Reshaping a nanobody against YuaD

The nanobody covers a patch of the metal-sulfur cluster biosynthesis protein YuaD where helices meet loops. The helices offer arginines, leucines and alanines, while one loop presents serine, glutamine and neighbouring glutamates. All structures and binding effects described here are computed rather than measured.

Target: MTVPSNSPGADLFGEPVPLPPQRFEARLAGTLIADGAGFETRAVPSLSVTLEGVPGDRHAGHARPADSRVPWYPRGTPIRNARQLSIVAPDELAEIARRLGVPEVRPEWIGANLVIEGVSRLTRLPPGTRLHFAGGAALAVEGENAPCRHAGRAVGDHFPSQEELDLAFVRAAKGLRGLVAWVERAGDLLAGTGIDVRVPEQRLWTC

Starting nanobody: DVQLQASGGGSVQAGGSLRLSCVASQNIASFSTVGWYRQVPGSQRERVALIVNMIILYAGSVEGRFTISRDNAKNSIYLQMNNLKPEDSAVYYCRARRGTEYWGQGTQVTVSS

Predicted structure:
Amino acid sequence: MTVPSNSPGADLFGEPVPLPPQRFEARLAGTLIADGAGFETRAVPSLSVTLEGVPGDRHAGHARPADSRVPWYPRGTPIRNARQLSIVAPDELAEIARRLGVPEVRPEWIGANLVIEGVSRLTRLPPGTRLHFAGGAALAVEGENAPCRHAGRAVGDHFPSQEELDLAFVRAAKGLRGLVAWVERAGDLLAGTGIDVRVPEQRLWTC
Amino acid sequence: DVQLQASGGGSVQAGGSLRLSCVASQNIASFSTVGWYRQVPGSQRERVALIVNMIILYAGSVEGRFTISRDNAKNSIYLQMNNLKPEDSAVYYCRARRGTEYWGQGTQVTVSS
Repeated sequence: MTVPSNSPGADLFGEPVPLPPQRFEARLAGTLIADGAGFETRAVPSLSVTLEGVPGDRHAGHARPADSRVPWYPRGTPIRNARQLSIVAPDELAEIARRLGVPEVRPEWIGANLVIEGVSRLTRLPPGTRLHFAGGAALAVEGENAPCRHAGRAVGDHFPSQEELDLAFVRAAKGLRGLVAWVERAGDLLAGTGIDVRVPEQRLWTC
Repeated sequence: DVQLQASGGGSVQAGGSLRLSCVASQNIASFSTVGWYRQVPGSQRERVALIVNMIILYAGSVEGRFTISRDNAKNSIYLQMNNLKPEDSAVYYCRARRGTEYWGQGTQVTVSS
């Protein structure tokens, strides 16, 4: 008999016991900015962030226009920009590459701003997780960055001898594409430095 | 030079099943993409099902009804077609790609009402 290792138990009254908060260290392996005309980012030694995100980055701003990710609003509706930074993990990118049968998927190709090491299943970090960086910045995790065909096309453009990588990427990257986050506290993000990861208590909502 | 030989087509009534086979003259594990396309006269060939390394892709019109597989030991690619509909009638071509693409000769599938 196997029992899922992360399932909450039940208390004396049959109610699910919440998963407790966790705190651990991780490493900021890379910082990248999309300050050109296109989707791709380029590596830089550091980023300075404000409450509007990364100045000069294509996703900067307090607000963003609603798109297909928020179909309950008309397109173009100004909404709070909770997608100021895209965060990826090297082990998750390597697994995407393995599934696609390509040598690599680079953070730059899919528009990532941060590369984080030392977090098991980074993409599964719950919303509300806080990332405190040695350079003074703090980010709040909004949630999983669901893979899209645009990112898949960007990967496919780097392997023109293979076809259908745009669609294959969407399937291959499920649960591996990383996170989106917003700036809670201004400061610096310094490549090569530590991150204090603070995972909130998790309560499974069931009805 | 790689040769692909498709077989298993035929006539069947709606709701029936067919299993297409495609035998390659060389090791199919070396191909990055293998799969099935179909063509109705006067139209472009359309993707039916592909294996892209570890990822399987289906056309929306066949998902849940068709299953692609491969058997590396037999150098074969299969398409199990269940719950066939008249609109599935076409010539089905297997395809394998390893930089260069290779096509089978096609096998006719006819589904009658």

Numbering runs sequentially along each chain, not by an antibody scheme. Each round makes replacements in the current lead, the best nanobody so far. Replaced residues belong to the binder, and the partners they touch belong to the target.

1. I55E/R97Q changes CDR2's Ile55, which rests against target Arg99, Ala168, Arg171 and Ala172, and CDR3's Arg97, which salt-bridges Glu163 and hydrogen-bonds to Ser161's backbone. Would you keep this variant or drop it? Result: Drop it; predicted binding suffers greatly. No reliable binding arrangement emerges. Putting a charge against alanines and removing a salt bridge could both contribute.

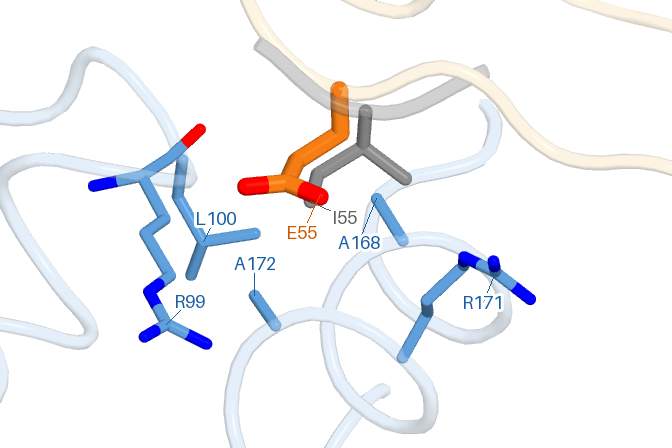
I55E beside target Arg99, Ala168, Arg171 and Ala172, with the old side chain gray, the new one orange and target residues blue. The close-ups each come from a single predicted structure, whose polar contacts are dashed; a bond that most other predictions lack is treated as absent in the text.

2. I55V/R97F puts nonpolar side chains at those same positions, facing Ala168 and Glu163 respectively. Could this weaken the interaction? Result: Unlikely; it should strengthen it, and this becomes the current lead. Val55 keeps isoleucine's partners, Phe97 lies against Glu163, and binder Asn53 shifts its hydrogen bonds to Gln162 and Leu100's backbone. The salt bridge from position 97 appears dispensable.

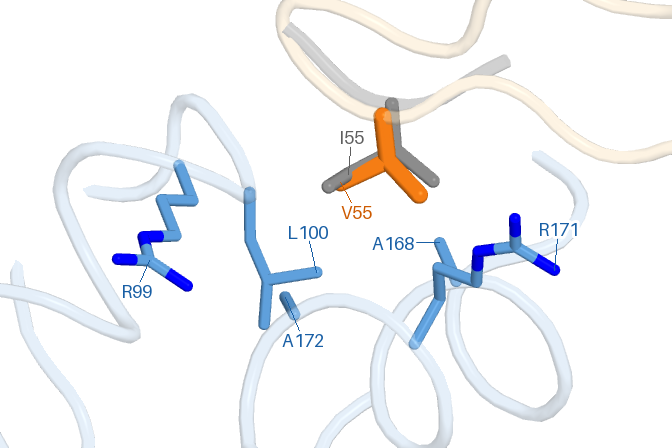
I55V among target Arg99, Ala168, Arg171 and Ala172.

3. L50R/V52I/R95E alters Leu50, which touches Glu164, Val52, which touches Ala168, and Arg95, which salt-bridges Glu163. Hypothetically, would binding be worse or better? Result: Far worse, by prediction. The nanobody finds no convincing placement. Glu95 may repel Glu163, and the larger residues may crowd the interface.

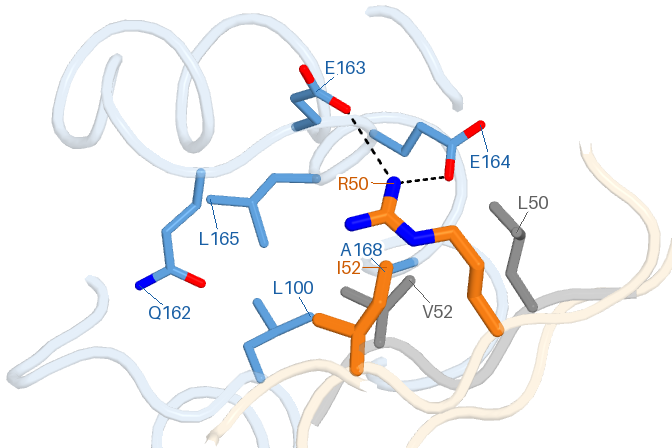
V52I and L50R near target Glu163, Glu164 and Ala168.

4. S32N/T33S changes CDR1, where Ser32 only grazes Gln162 and Thr33 hardly reaches Glu163. Would you keep it or drop it? Result: Keep it as the current lead; predicted binding improves. Asn32 meets Gln162 and hydrogen-bonds to Glu163's backbone, while Ser33 nestles against Glu163 and bonds to it. Together they seem to match this polar loop better.

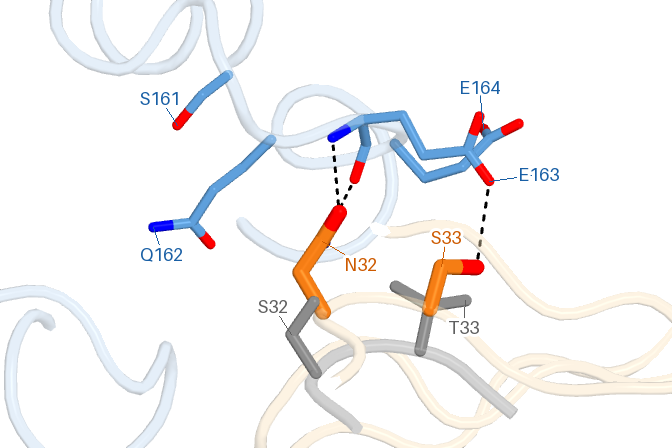
S32N and T33S beside target Gln162 and Glu163.

5. N32F/F97H replaces Asn32, bonded to Glu163's backbone, and Phe97, which covers Gln162 and Glu163. Could this weaken the interaction? Result: Yes, it is predicted to weaken it greatly. Phe32 touches Gln162 but loses the hydrogen bond, and His97 touches only Glu163. A looser hold on the loop is the likely cost.

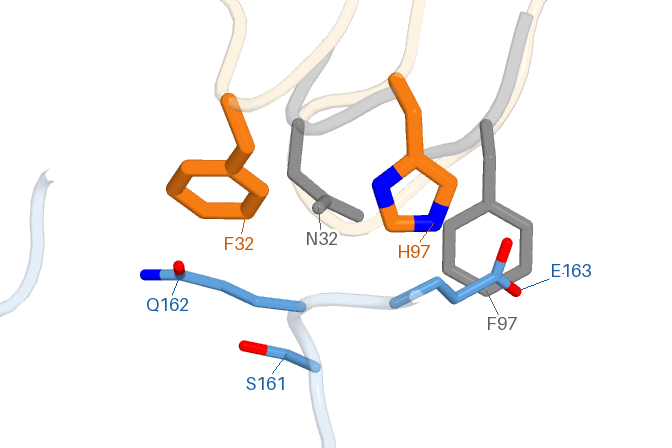
F97H and N32F near target Ser161, Gln162 and Glu163.

6. N53G/L57F/R98E changes Asn53, bonded to Gln162 and Leu100's backbone; Leu57, lying against Leu167, Ala168 and Arg171; and binder Arg98, which has no steady partner. Would you expect worse or better binding? Result: Better, as modelled, giving a new current lead. Phe57 keeps leucine's partners and Glu98 hydrogen-bonds to Gln162. Gly53 only skims the target, while binder Asn32 trades its Glu163 bond for Asn53's former partners. Glycine may make room for that shift, though no replacement is tested alone.

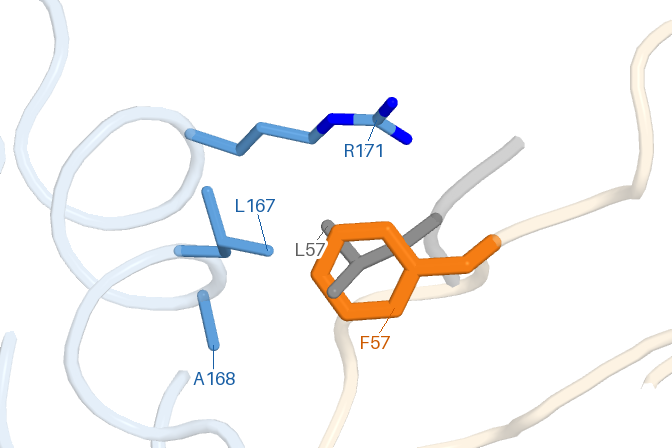
L57F against target Leu167, Ala168 and Arg171.

7. A29S/M54Q/I56V alters Ala29, which has no steady contact; Met54, which leans on target Arg98 and Arg99 and pairs backbones with the latter; and Ile56, whose backbone hydrogen-bonds to Arg171. Keep or drop? Result: Drop it; predicted binding suffers. The backbone bonds survive and Gln54 hydrogen-bonds to target Arg98, but binder Glu98 releases Gln162, which may outweigh that gain.

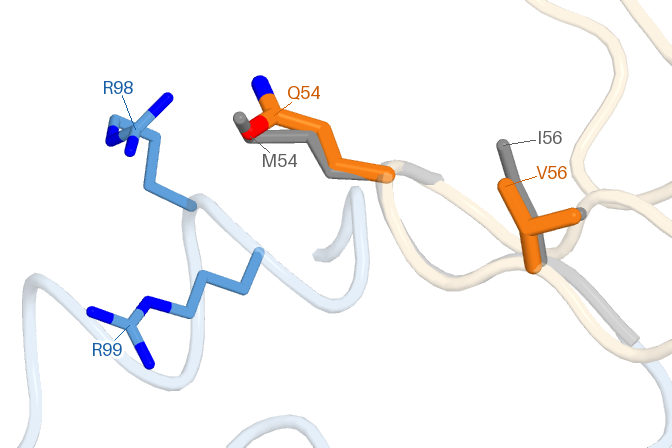
M54Q and I56V with target Arg98 and Arg99.

8. A29S/M54Q again changes the unengaged Ala29 and the arginine-facing Met54, but leaves Ile56 alone. Could this weaken the interaction? Result: Yes, weaker binding is expected. Gln54 holds target Arg99 but not Arg98, and binder Glu98 again loses Gln162. The previous setback therefore seems not to require I56V.

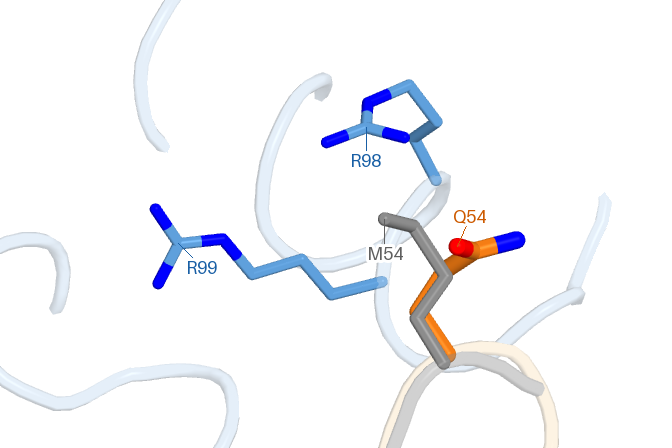
M54Q beside target Arg98 and Arg99.

9. I56Y/F57Y/R95Q replaces Ile56, bonded through its backbone to Arg171; Phe57, on Leu167, Ala168 and Arg171; and Arg95, paired with Glu163. Hypothetically, is this a worse binder or a better one? Result: Much worse, the prediction says. No dependable complex forms. As in round 3, losing Arg95's salt bridge is a suspect, although the tyrosines may also fit poorly.

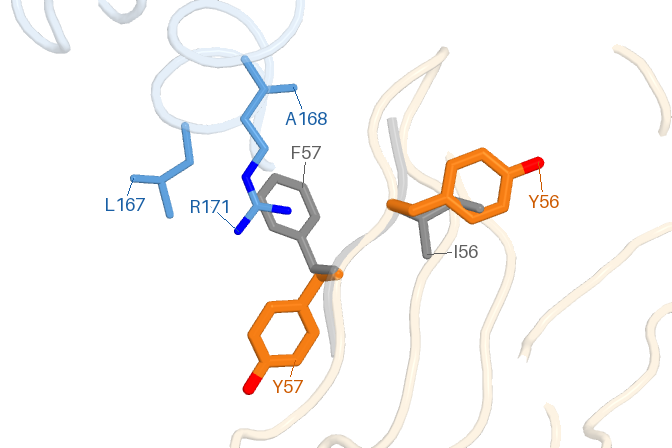
F57Y and I56Y, laid onto the earlier design's pose, near target Leu167, Ala168 and Arg171.

10. S33H/V55Y/E98N changes Ser33 and Glu98, hydrogen-bonded to Glu163 and Gln162 respectively, and Val55, seated against Ala168, Arg171 and Ala172. Would you keep this variant? Result: Drop it; computed binding suffers badly. Its placement becomes uncertain. Rings may be too bulky where serine and valine sit close to the target.

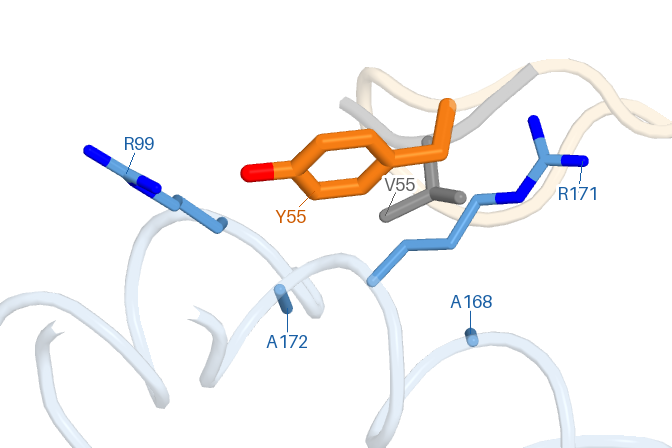
V55Y among target Arg99, Ala168, Arg171 and Ala172.

11. S30I/M54Q replaces Ser30, which lacks a lasting contact, and Met54, alongside target Arg98 and Arg99. Could the interaction weaken? Result: Unlikely; it is predicted to stay similar, and the current lead stands. Ile30 remains unengaged, while Gln54 keeps the Arg99 contacts and hydrogen-bonds to target Arg98. Binder Glu98 retains Gln162, which may explain the difference from rounds 7 and 8.

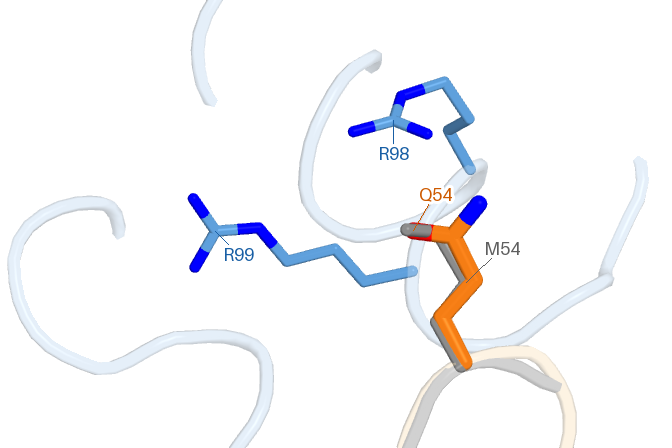
M54Q next to target Arg98 and Arg99.

12. S33Y/E98D/G99D alters Ser33, bonded to Glu163; Glu98, bonded to Gln162; and binder Gly99, which pairs backbones with Ser161. Would binding get worse or better? Result: Far worse, as computed. No trustworthy pose appears. Tyrosine may crowd the loop, and extra negative charge may be unwelcome near its glutamates.

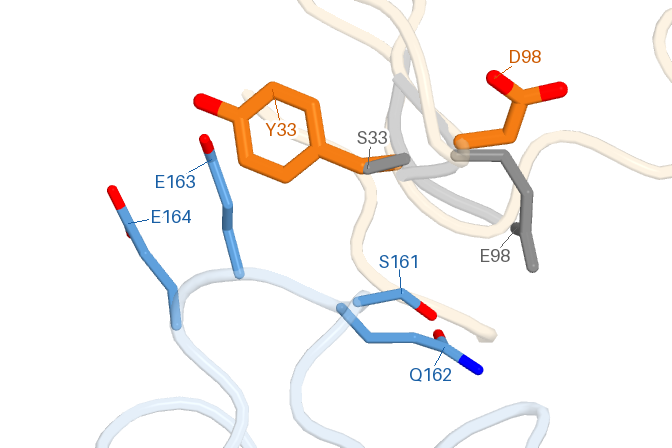
S33Y and E98D beside target Ser161, Gln162, Glu163 and Glu164.

13. M54Q/I56V changes Met54, against target Arg98 and Arg99, and Ile56, whose backbone holds Arg171. Is this one to keep or drop? Result: Drop it; modelled binding declines. The contacts echo round 7, including the loss of binder Glu98's bond to Gln162, so that loss does not need A29S. The contacts do not explain how these CDR2 replacements disturb CDR3.

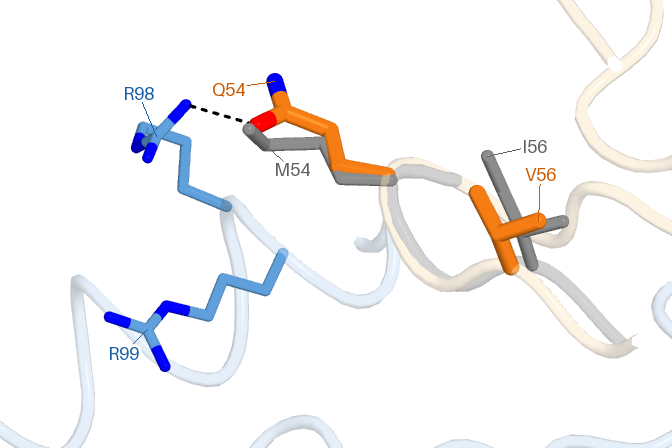
M54Q and I56V shown with target Arg98 and Arg99.

14. F57W/F97H/G99D replaces Phe57, on Leu167, Ala168 and Arg171; Phe97, on Gln162 and Glu163; and Gly99, bonded to Ser161. Could this weaken the interaction? Result: Yes, a large weakening is predicted. Trp57 keeps only Leu167. His97 bonds to Ser161's backbone and touches Glu163, but Asp99 merely brushes Ser161, and binder Ser33 and Glu98 lose their hydrogen bonds. Both helix and loop seem less well matched.

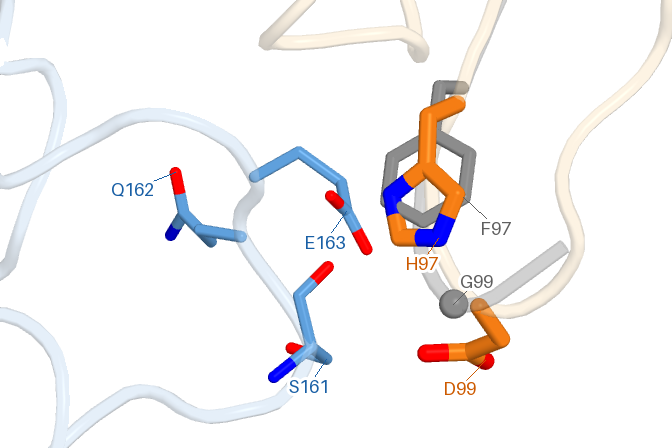
F97H and G99D near target Ser161, Gln162 and Glu163.

15. G53S/M54F changes Gly53, which skims target Arg99, Leu100 and Gly101, and Met54, beside target Arg98 and Arg99. Hypothetically, worse or better? Result: Predicted binding is far worse. Ser53 takes the Leu100 backbone bond from binder Asn32, Phe54 loses target Arg98, and binder Glu98 loses Gln162. A side chain at 53 may displace Asn32, though phenylalanine could share the blame.

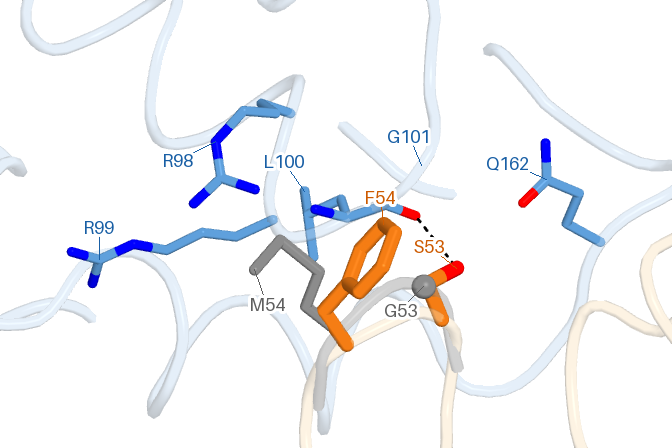
G53S and M54F beside target Arg98, Arg99, Leu100 and Gly101.

16. M54Q/F57G/F97S replaces Met54, on target Arg98 and Arg99; Phe57, on the helix around Ala168; and Phe97, on Gln162 and Glu163. Would you keep it or drop it? Result: Drop it; expected binding falls sharply. The nanobody has no clear seat on the target. Removing both aromatic rings probably sacrifices too much packing.

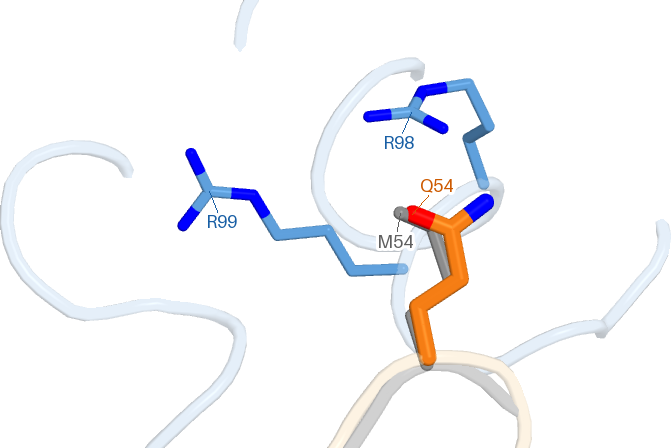
M54Q with target Arg98 and Arg99.

17. S33T/F57L restores the starting residues in place of Ser33, bonded to Glu163, and Phe57, spanning Leu167, Ala168 and Arg171. Could this weaken the interaction? Result: Yes, the prediction is weaker binding. Thr33 only grazes Gln162, and Leu57 reaches just Leu167. Threonine's extra methyl may misalign its hydroxyl, while leucine offers the helix less surface.

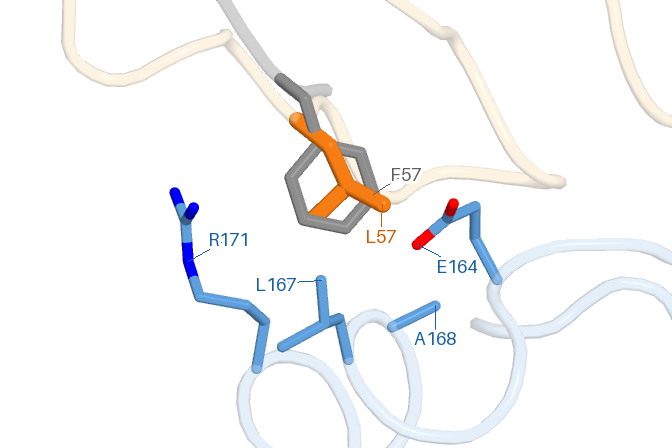
F57L near target Glu164, Leu167, Ala168 and Arg171.

18. N32T/M54D/F57K alters Asn32, which links Leu100's backbone and Gln162; Met54, against target Arg98 and Arg99; and Phe57, over Leu167, Ala168 and Arg171. Would this make the binder worse or better? Result: Much worse, according to the prediction. No credible arrangement is found. Threonine may not span asparagine's partners, aspartate offers little packing, and lysine may repel Arg171.

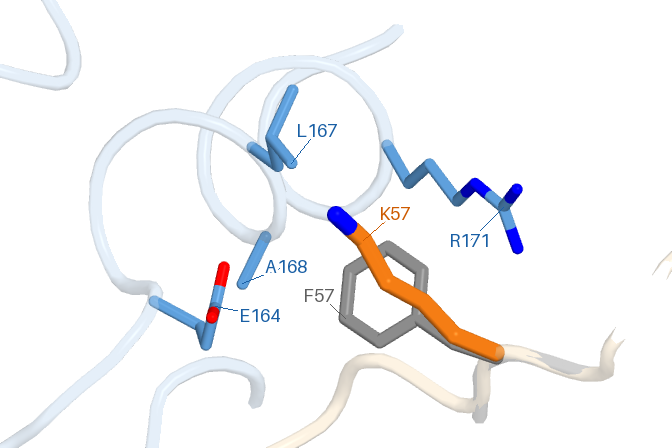
F57K, laid onto the earlier design's pose, near target Glu164, Leu167, Ala168 and Arg171.

The best design is the lead from round 6. It carries S32N/T33S/N53G/I55V/L57F/R97F/R98E and is predicted to bind far better than the start, with a confidently modelled interface.

Final nanobody: DVQLQASGGGSVQAGGSLRLSCVASQNIASFNSVGWYRQVPGSQRERVALIVGMVIFYAGSVEGRFTISRDNAKNSIYLQMNNLKPEDSAVYYCRAFEGTEYWGQGTQVTVSS

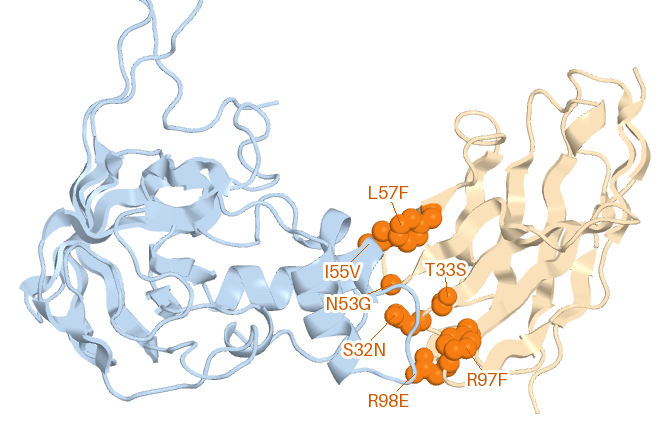
The whole final complex, with the target pale blue, the binder pale orange and side chains that differ from the start as orange spheres.

On the target's helices, the predictions favor nonpolar CDR2 side chains: compact Val52 and Val55 by Ala168, Phe57 across Leu167, Ala168 and Arg171, and flexible Met54 along target Arg98 and Arg99. Backbone hydrogen bonds from binder positions 54 and 56 accompany this packing.

On the target's polar loop, they favor hydrogen bonds from binder Asn32, Ser33, Glu98 and the Gly99 backbone, with Gly53 apparently leaving room for Asn32. Binder Arg47 and Arg95 pair with Glu164 and Glu163 respectively, while Leu50 and Phe97 supply packing.

The predictions discourage bulky rings at binder positions 32, 33 and 55, charges at 55, 57 and 99, and changes that remove Arg95 or Phe57 or disturb Glu98's bond to Gln162. Because every round combines replacements, these preferences for individual positions remain inferences.